# Side-chain swaps in a minibinder against Shewanella arsenate reductase

The target was arsenate reductase from Shewanella.

Target sequence: MTFHDFREDGLDKDQLTSWVAMAGWETLFNKRSTSFRNLSDADKSNIDQDKAIELMLAHPTLIKRPVLVAADKVYVGFKEAEYQAWFSL

Starting binder sequence: QLSPEDLIARLIRDPDRPNRVRGFILFPYKQLAGLAAPSSDNYDVVKAEMAARARELAGGKPVEYEADEDDDYFMLEFRVLQ

Predicted structure:
């Protein structure tokens, strides 16, 4: 498992689409972020999967962090029980 | 009012990428009784305290960081500069 580093590893549409397929866009999408709060009212409205993907590609800071990538899974955000396992890496 | 004991601080070392030392600092304000989420009035102060903790964890080396709010916590992700 590897923590994704957006500055070094980047992000493209194929990769994000794969993450969305594994975890769901609502899991990845950080509605609490300042990047979300700075979006226009139109951008904040009626977000579905395709719109969420386009927004996250344009503004990667909309994606919950940290991002931990495994072979068949992606994990986002802090979950206390999961973090104990993650820090053993 | 933020004390070092209120923060969760962790380094991330990837054995396959040994030059990439990173980490994160979490302020789990919702799990701490009586603490409020960062607001516009103290956001920079909270961020500065978390960044200081990141530099301490990096052994005083310079760090690059980004901070933002997530579900139940404020989080700073940092990278140790070589």
């Amino acid at each position: 498992m590897t923590f994704h580093d957006f500055r070094e590893d980047g992000l493209d549409k194929d990769q994000l689409t794969s993450w969305v397929a594994m975890a769901g866009w609502e899991t990845l999408f950080n509605k609490r972020s300042t990047s979300f709060r700075n979006l226009s009212d139109a951008d904040k409205s009626n977000i579905d999967q395709d719109k969420a993907i386009e927004l996250m590609l344009a503004h990667p800071t909309l994606i919950k962090r940290p991002v931990l990538v495994a072979a068949d899974k992606v994990y986002v955000g802090f979950k206390e029980a999961e973090y104990q396992a993650w820090f053993s890496l | 009012q933020l004390s070092p004991e209120d923060l969760i601080a962790r380094l991330i070392r990837d054995p396959d990428r040994p030059n990439r030392v990173r980490g994160f600092i979490l302020f789990p304000y919702k799990q701490l009784a009586g603490l409020a989420a960062p607001s516009s009035d103290n956001y920079d102060v909270v961020k500065a305290e978390m960044a200081a903790r990141a530099r301490e964890l990096a052994g005083g080396k310079p760090v690059e960081y980004e901070a933002d709010e997530d579900d139940d916590y404020f989080m700073l992700e940092f990278r140790v500069l070589q």

All structures and binding effects described here were computed rather than measured.

## 1. F24I

In the computational screen, F24I was predicted to leave binding about unchanged. On the binder's second strand, Phe24 had rested against target Phe3, Pro66 and Phe87. The smaller isoleucine kept Phe87 and met target Tyr83, while binder Tyr73 lost its hydrogen bond to the backbone of target Arg65. One hydrophobic arrangement apparently substituted for another, and the starting design remained the parent, the basis for the next swap.

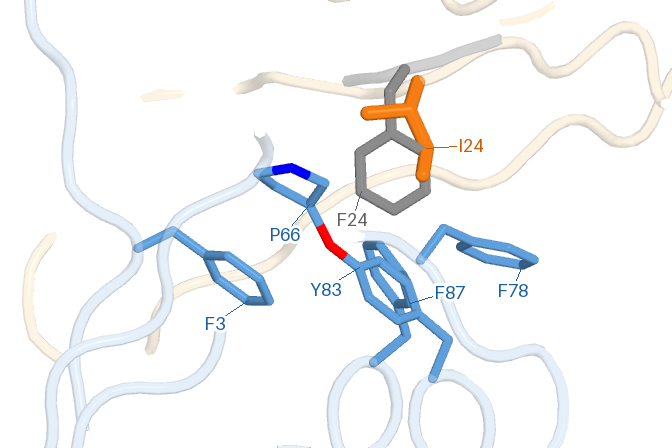
F24I beside target Phe3, Pro66, Tyr83 and Phe87, with the old side chain gray, the new one orange and target residues blue. These views use one predicted model apiece and draw its polar contacts as dashes; the text counts only contacts that most of the models share.

## 2. I8T/R10V/E66R

Following I8T/R10V/E66R, predicted binding was greatly reduced. On the parent's first strand, Ile8 had touched target Phe78 and Arg10 had touched target Phe87, while Glu66 on the third strand formed a salt bridge with target Arg65. The variant could not be placed reliably. Setting an arginine opposite Arg65 may have caused repulsion, but that effect could not be separated from the other swaps.

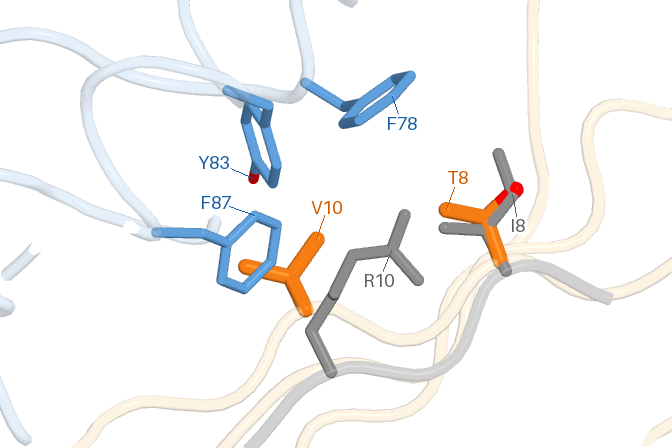
R10V and I8T, laid onto the parent's pose, near target Phe78, Tyr83 and Phe87.

## 3. R20D

As far as modelled binding went, R20D was detrimental. Arg20, in a binder loop, had lain against target Glu8 and formed a salt bridge with it. No dependable pose emerged for the variant, but aspartate would probably have turned that attraction into repulsion.

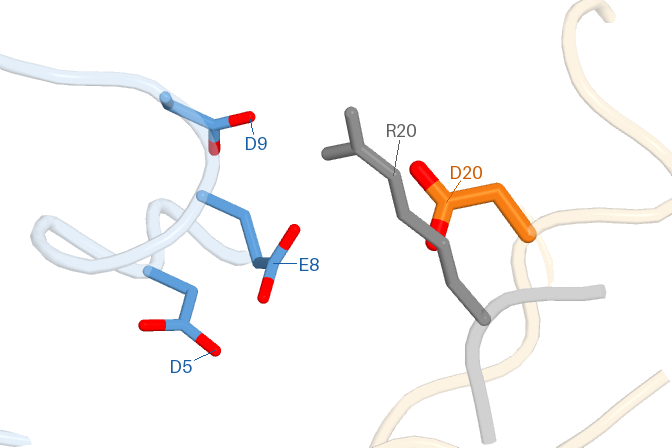
R20D near target Asp5, Glu8 and Asp9.

## 4. L11V

The computed outcome of L11V was an essentially unchanged complex. Leu11, on the binder's first strand, had only grazed target Phe87, and valine made no persistent contact. Shortening so peripheral a side chain seemed to cost little, and the parent was retained.

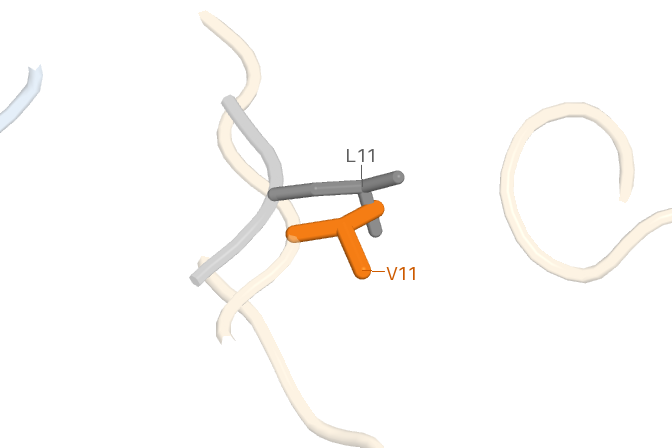
L11V, with no target residue close enough to be drawn.

## 5. E64Y

On this prediction, E64Y made binding much stronger. Glu64, on the binder's third strand, had formed a salt bridge with target Arg7, and tyrosine packed against that arginine instead. An aromatic ring can offer arginine a broad surface without the cost of stripping water from a carboxylate, which may have helped.

Elsewhere, binder Ile12 gained target Tyr83 and Leu89, and binder Asp14 hydrogen-bonded to target Thr2. Binder Arg10, Arg20 and Asp70 stopped packing against target Phe87, Glu8 and Lys64, respectively, so the benefit need not have been purely local. This variant became the parent.

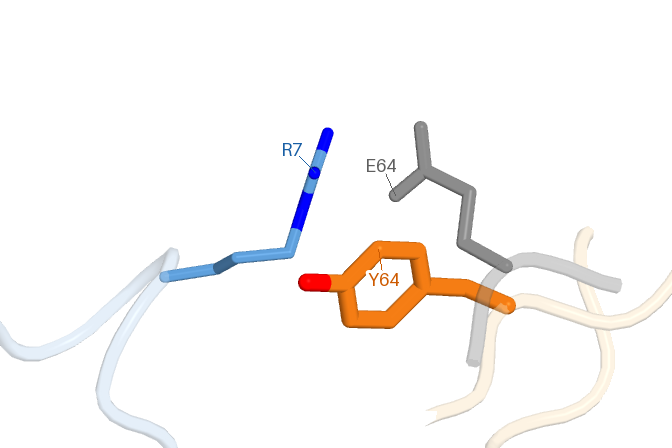
E64Y beside target Arg7.

## 6. L26F

L26F was predicted to weaken binding relative to the new parent. Leu26, on the binder's second strand, had contacted target Phe78, and the larger ring also reached target Pro66. Other contacts appeared, including a salt bridge between binder Asp68 and target Arg65. However, binder Ile12 lost target Tyr83 and Leu89, and binder Asp14 lost its hydrogen bond to target Thr2. In this background, those losses may have outweighed the gains.

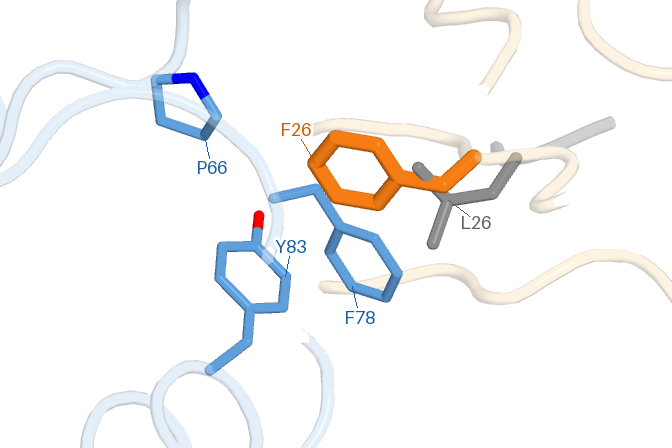
L26F near target Pro66, Phe78 and Tyr83.

## 7. D6L

Following D6L, computed binding fell sharply. Neither aspartate nor leucine at this binder loop position made lasting contact with the target. Packing changed farther away: binder Arg10 exchanged target Leu89 for Phe87, and binder Ile12 lost target Tyr83 and Phe87. The effect was presumably indirect, and the contacts did not explain its size.

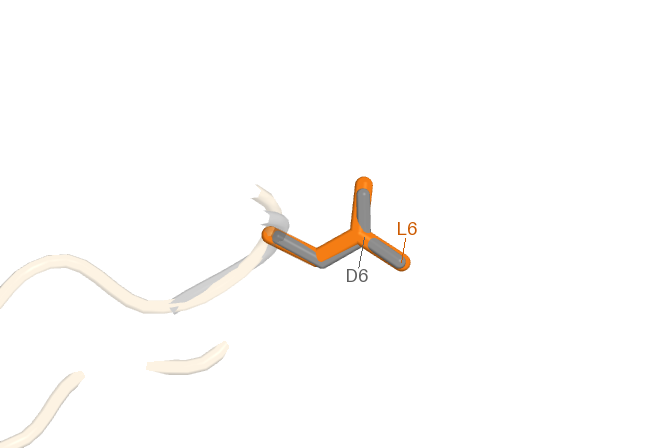
D6L, with the parent laid onto the new pose and no target residue near enough to be drawn.

## 8. I8L

For predicted binding, I8L was strongly detrimental. In this parent, Ile8 on the first strand had no stable target contact, and leucine made none either. Binder Lys30 ceased to lie near the like charge of target Arg32, which should have helped, so the contacts left the result unexplained. The preference of β-branched residues such as isoleucine for strands might have played a part.

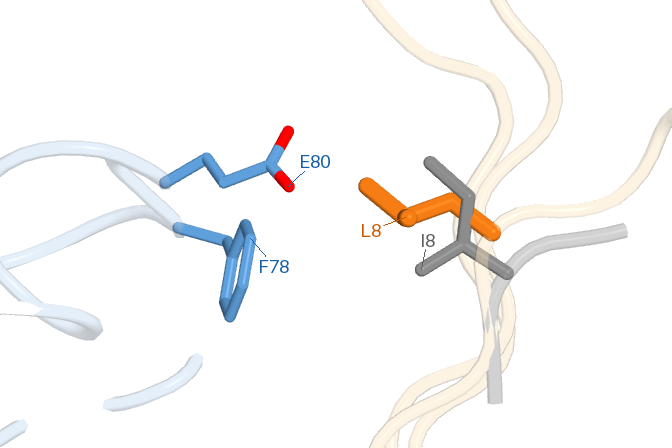
I8L near target Phe78 and Glu80.

## 9. D71E

The modelled outcome of D71E was a greatly destabilized complex. Asp71, in a binder loop, had formed a salt bridge with target Lys64, whereas glutamate merely brushed target Lys64 and Arg32. Despite some gains elsewhere, binder Arg10 lost target Leu89, and binder Ile12 lost target Tyr83 and Phe87. Because the charge was conserved, the extra methylene group probably spoiled the geometry.

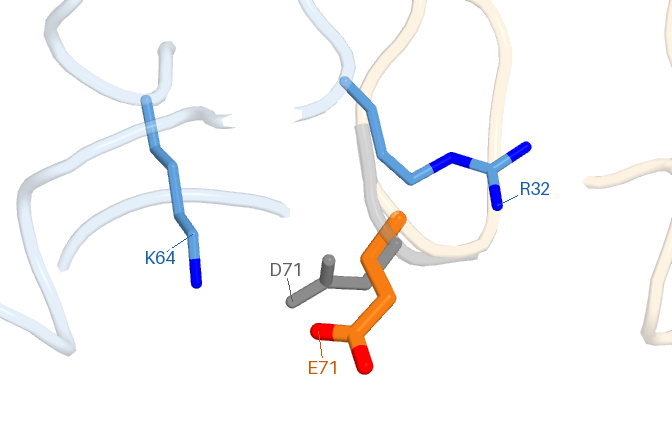
D71E near target Arg32 and Lys64.

## 10. I12A/D14R/E77D

According to the prediction, I12A/D14R/E77D made binding far weaker. The parent's Ile12, on the first strand, had nestled among target Phe3, Tyr83, Phe87 and Leu89. Its loop residue Asp14 had hydrogen-bonded to target Thr2 and the Phe3 backbone, and its fourth-strand Glu77 had touched target Pro66. The variant's placement was uncertain. Alanine would be expected to surrender much hydrophobic packing, although any of the swaps could have contributed.

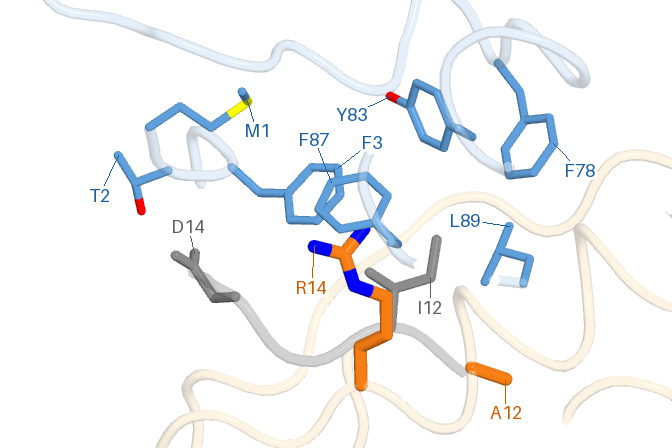
D14R and I12A, laid onto the parent's pose, near target Thr2, Phe3, Tyr83, Phe87 and Leu89.

## 11. R10E

In the screen, R10E was predicted to weaken binding severely. Arg10, on the binder's first strand, had leaned against target Leu89 without forming a salt bridge. The variant yielded no trustworthy pose. Glutamate, shorter and negatively charged, probably suited this nonpolar patch less well than the long arm of arginine.

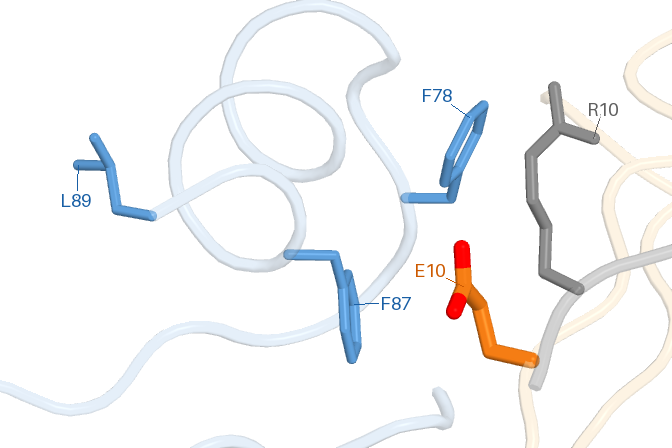
R10E near target Phe78, Phe87 and Leu89.

## 12. P15Y

Following P15Y, expected binding was much reduced. Pro15, in a binder loop, had sat against target Met1 and Phe87, and no convincing arrangement was found with tyrosine. Proline is compact and restricts the backbone, so either added bulk or a looser loop could have been responsible.

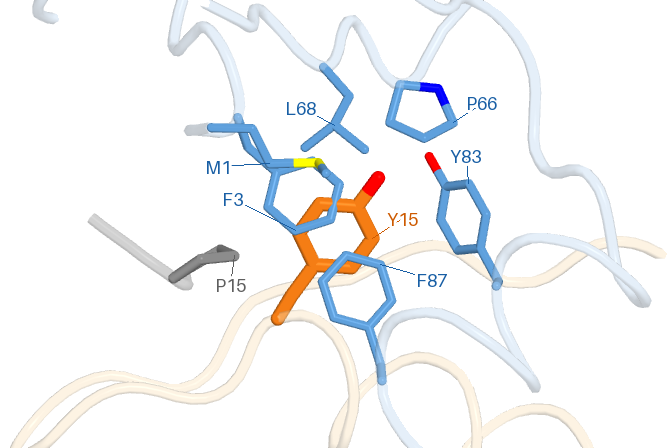
P15Y, laid onto the parent's pose, near target Met1, Phe3 and Phe87.

## 13. R10I/L26F/Q31E

In terms of computed binding, R10I/L26F/Q31E was beneficial. The binder shifted on the target. Its first-strand Ile10 met target Phe78 and Tyr83, where arginine had touched Leu89, and its second-strand Phe26 added target Pro66 to the Phe78 contact. Binder loop position 31 had no regular partner before or after. Binder Ile8 gained target Phe78 and binder Tyr29 gained target Arg32, while binder Ile12 released target Tyr83, Phe87 and Leu89.

L26F alone had been unfavorable in the same parent, so the improvement depended on at least one companion swap. Plausibly, Ile10 and Phe26 together built a hydrophobic cluster around target Phe78, but neither R10I nor Q31E was tested alone. All three swaps joined E64Y in the parent.

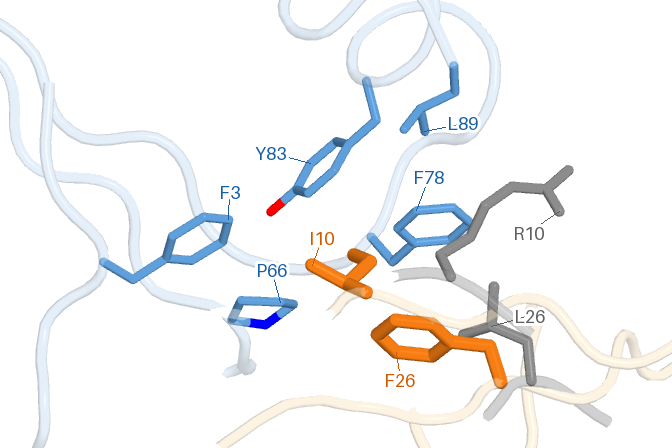
R10I and L26F near target Phe3, Pro66, Phe78, Tyr83 and Leu89.

## 14. Y29K

The predicted outcome of Y29K was a more stable complex. Tyr29, in a binder loop, had lain against target Arg32, whereas lysine held no consistent contact. Binder Asp71 switched its salt bridge from target Lys64 to Arg32, and binder Asp68 lost a hydrogen bond to target Thr34. Removing the ring may have freed Arg32 to pair with the aspartate. Y29K was carried forward.

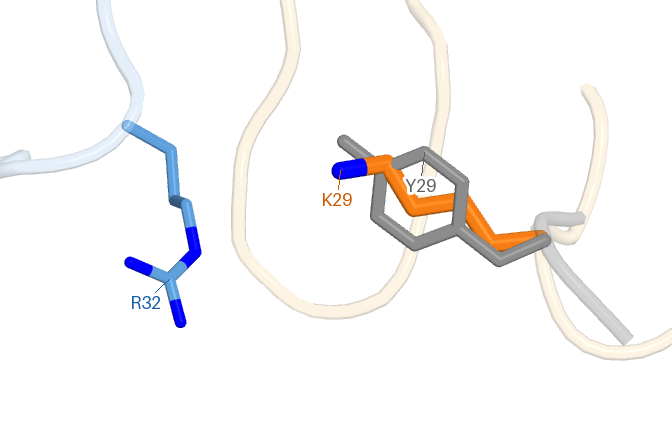
Y29K beside target Arg32.

## 15. F26Y

As modelled, F26Y made binding much weaker. Phe26, on the binder's second strand, had fitted against target Pro66 and Phe78, and the variant could not be positioned with confidence. Tyrosine added only a hydroxyl group, which may have lacked either room or a hydrogen-bond partner in these nonpolar surroundings.

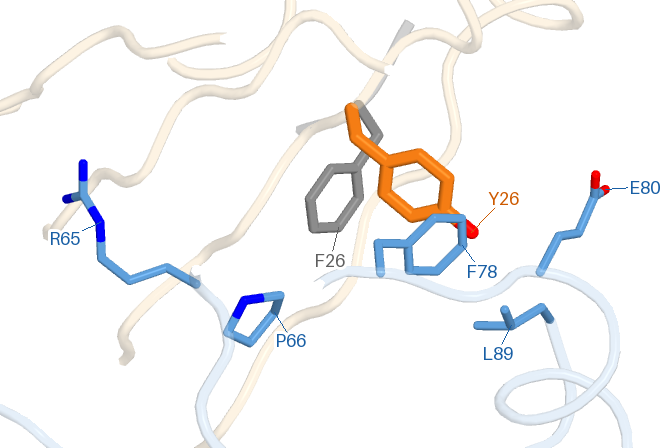
F26Y, laid onto the parent's pose, near target Arg65, Pro66, Phe78 and Glu80.

## 16. E69Y

E69Y was predicted to weaken binding. Glu69, on the binder's third strand, had touched target Arg32 and hydrogen-bonded through its backbone to target Asn30. Tyrosine preserved these interactions, reached target Thr34 and hydrogen-bonded to target Arg37. Among the more distant changes, binder Ile10 traded target Phe78 for Leu89, and binder Arg17 lost its salt bridge to target Glu8. Those losses, or the removal of negative charge beside target arginines, may have outweighed the new contacts.

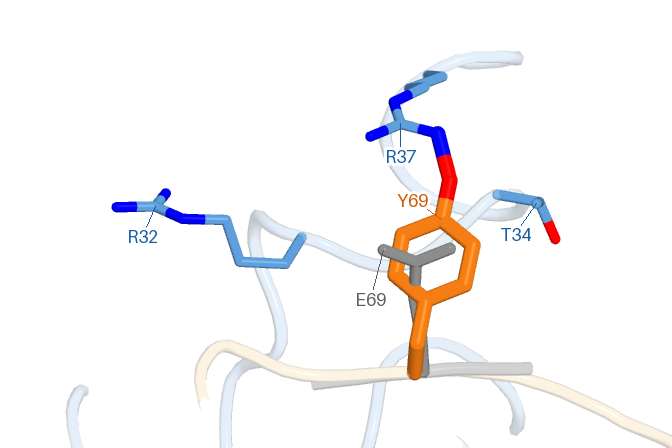
E69Y near target Arg32, Thr34 and Arg37.

## 17. I8V/E66G/E69S

Following I8V/E66G/E69S, predicted binding dropped steeply. The parent's first-strand Ile8 had contacted target Phe78 and Glu80. On its third strand, Glu66 had only skimmed target Arg65, while Glu69 engaged target Asn30 and Arg32. The variant's pose was unresolved. Reduced packing, lost negative charge and a strand loosened by glycine were all possible causes, and the parent was kept.

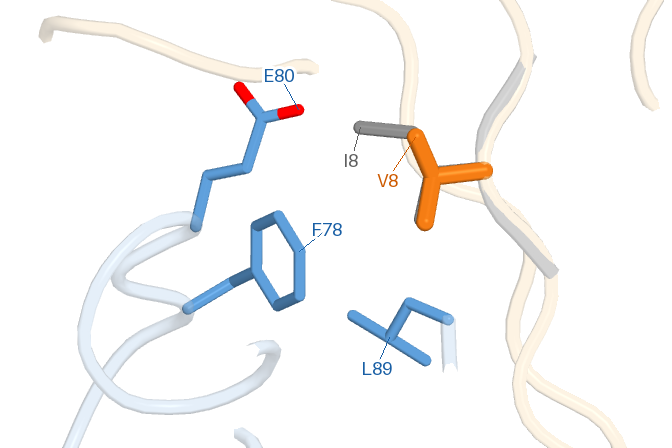
I8V, laid onto the parent's pose, near target Phe78, Glu80 and Leu89.

## The final design and what the target favored

The best design was variant 14, which carried R10I/L26F/Y29K/Q31E/E64Y. It was predicted to bind far better than the starting design, and its interface was modelled with confidence.

Final binder sequence: QLSPEDLIAILIRDPDRPNRVRGFIFFPKKELAGLAAPSSDNYDVVKAEMAARARELAGGKPVYYEADEDDDYFMLEFRVLQ

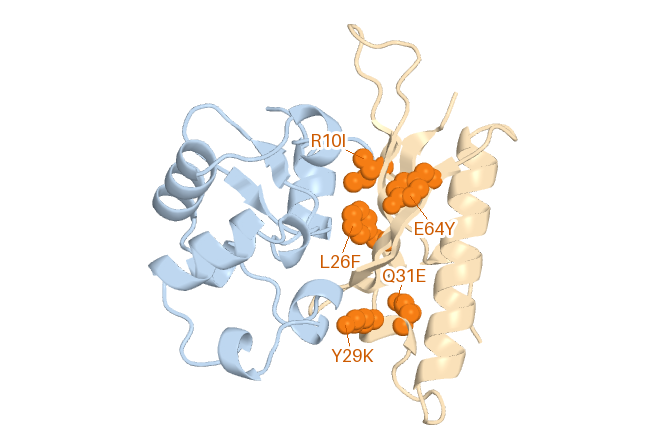
The whole final complex, with the target pale blue, the binder pale orange and side chains that differ from the start as orange spheres.

The predictions favored a hydrophobic sheet face against target Phe3, Pro66, Phe78 and Tyr83. The binder supplied isoleucines at positions 8, 10 and 12 and the rings of Phe24, Phe26 and Tyr73. Position 24 tolerated isoleucine in the starting design, whereas Phe26 was favored only alongside R10I/Q31E.

Around this core, the predictions favored complementary charges. Binder Arg17 and Arg20 paired with target Glu8, and binder Arg22 and Arg79 with target Asp5. Binder Asp68 and Glu77 paired with target Arg65, while binder Glu69 and Asp71 engaged target Arg32. Tyrosine at binder position 64 and lysine at 29 each improved predicted binding, although neither was among the final direct contacts.

Changes to avoid, on these predictions, were acids at binder positions 10 and 20, tyrosine at 15, 26 or 69, and leucine at 6. Even the conservative I8L and D71E were strongly disfavored, suggesting that side-chain shape mattered along with charge and hydrophobicity.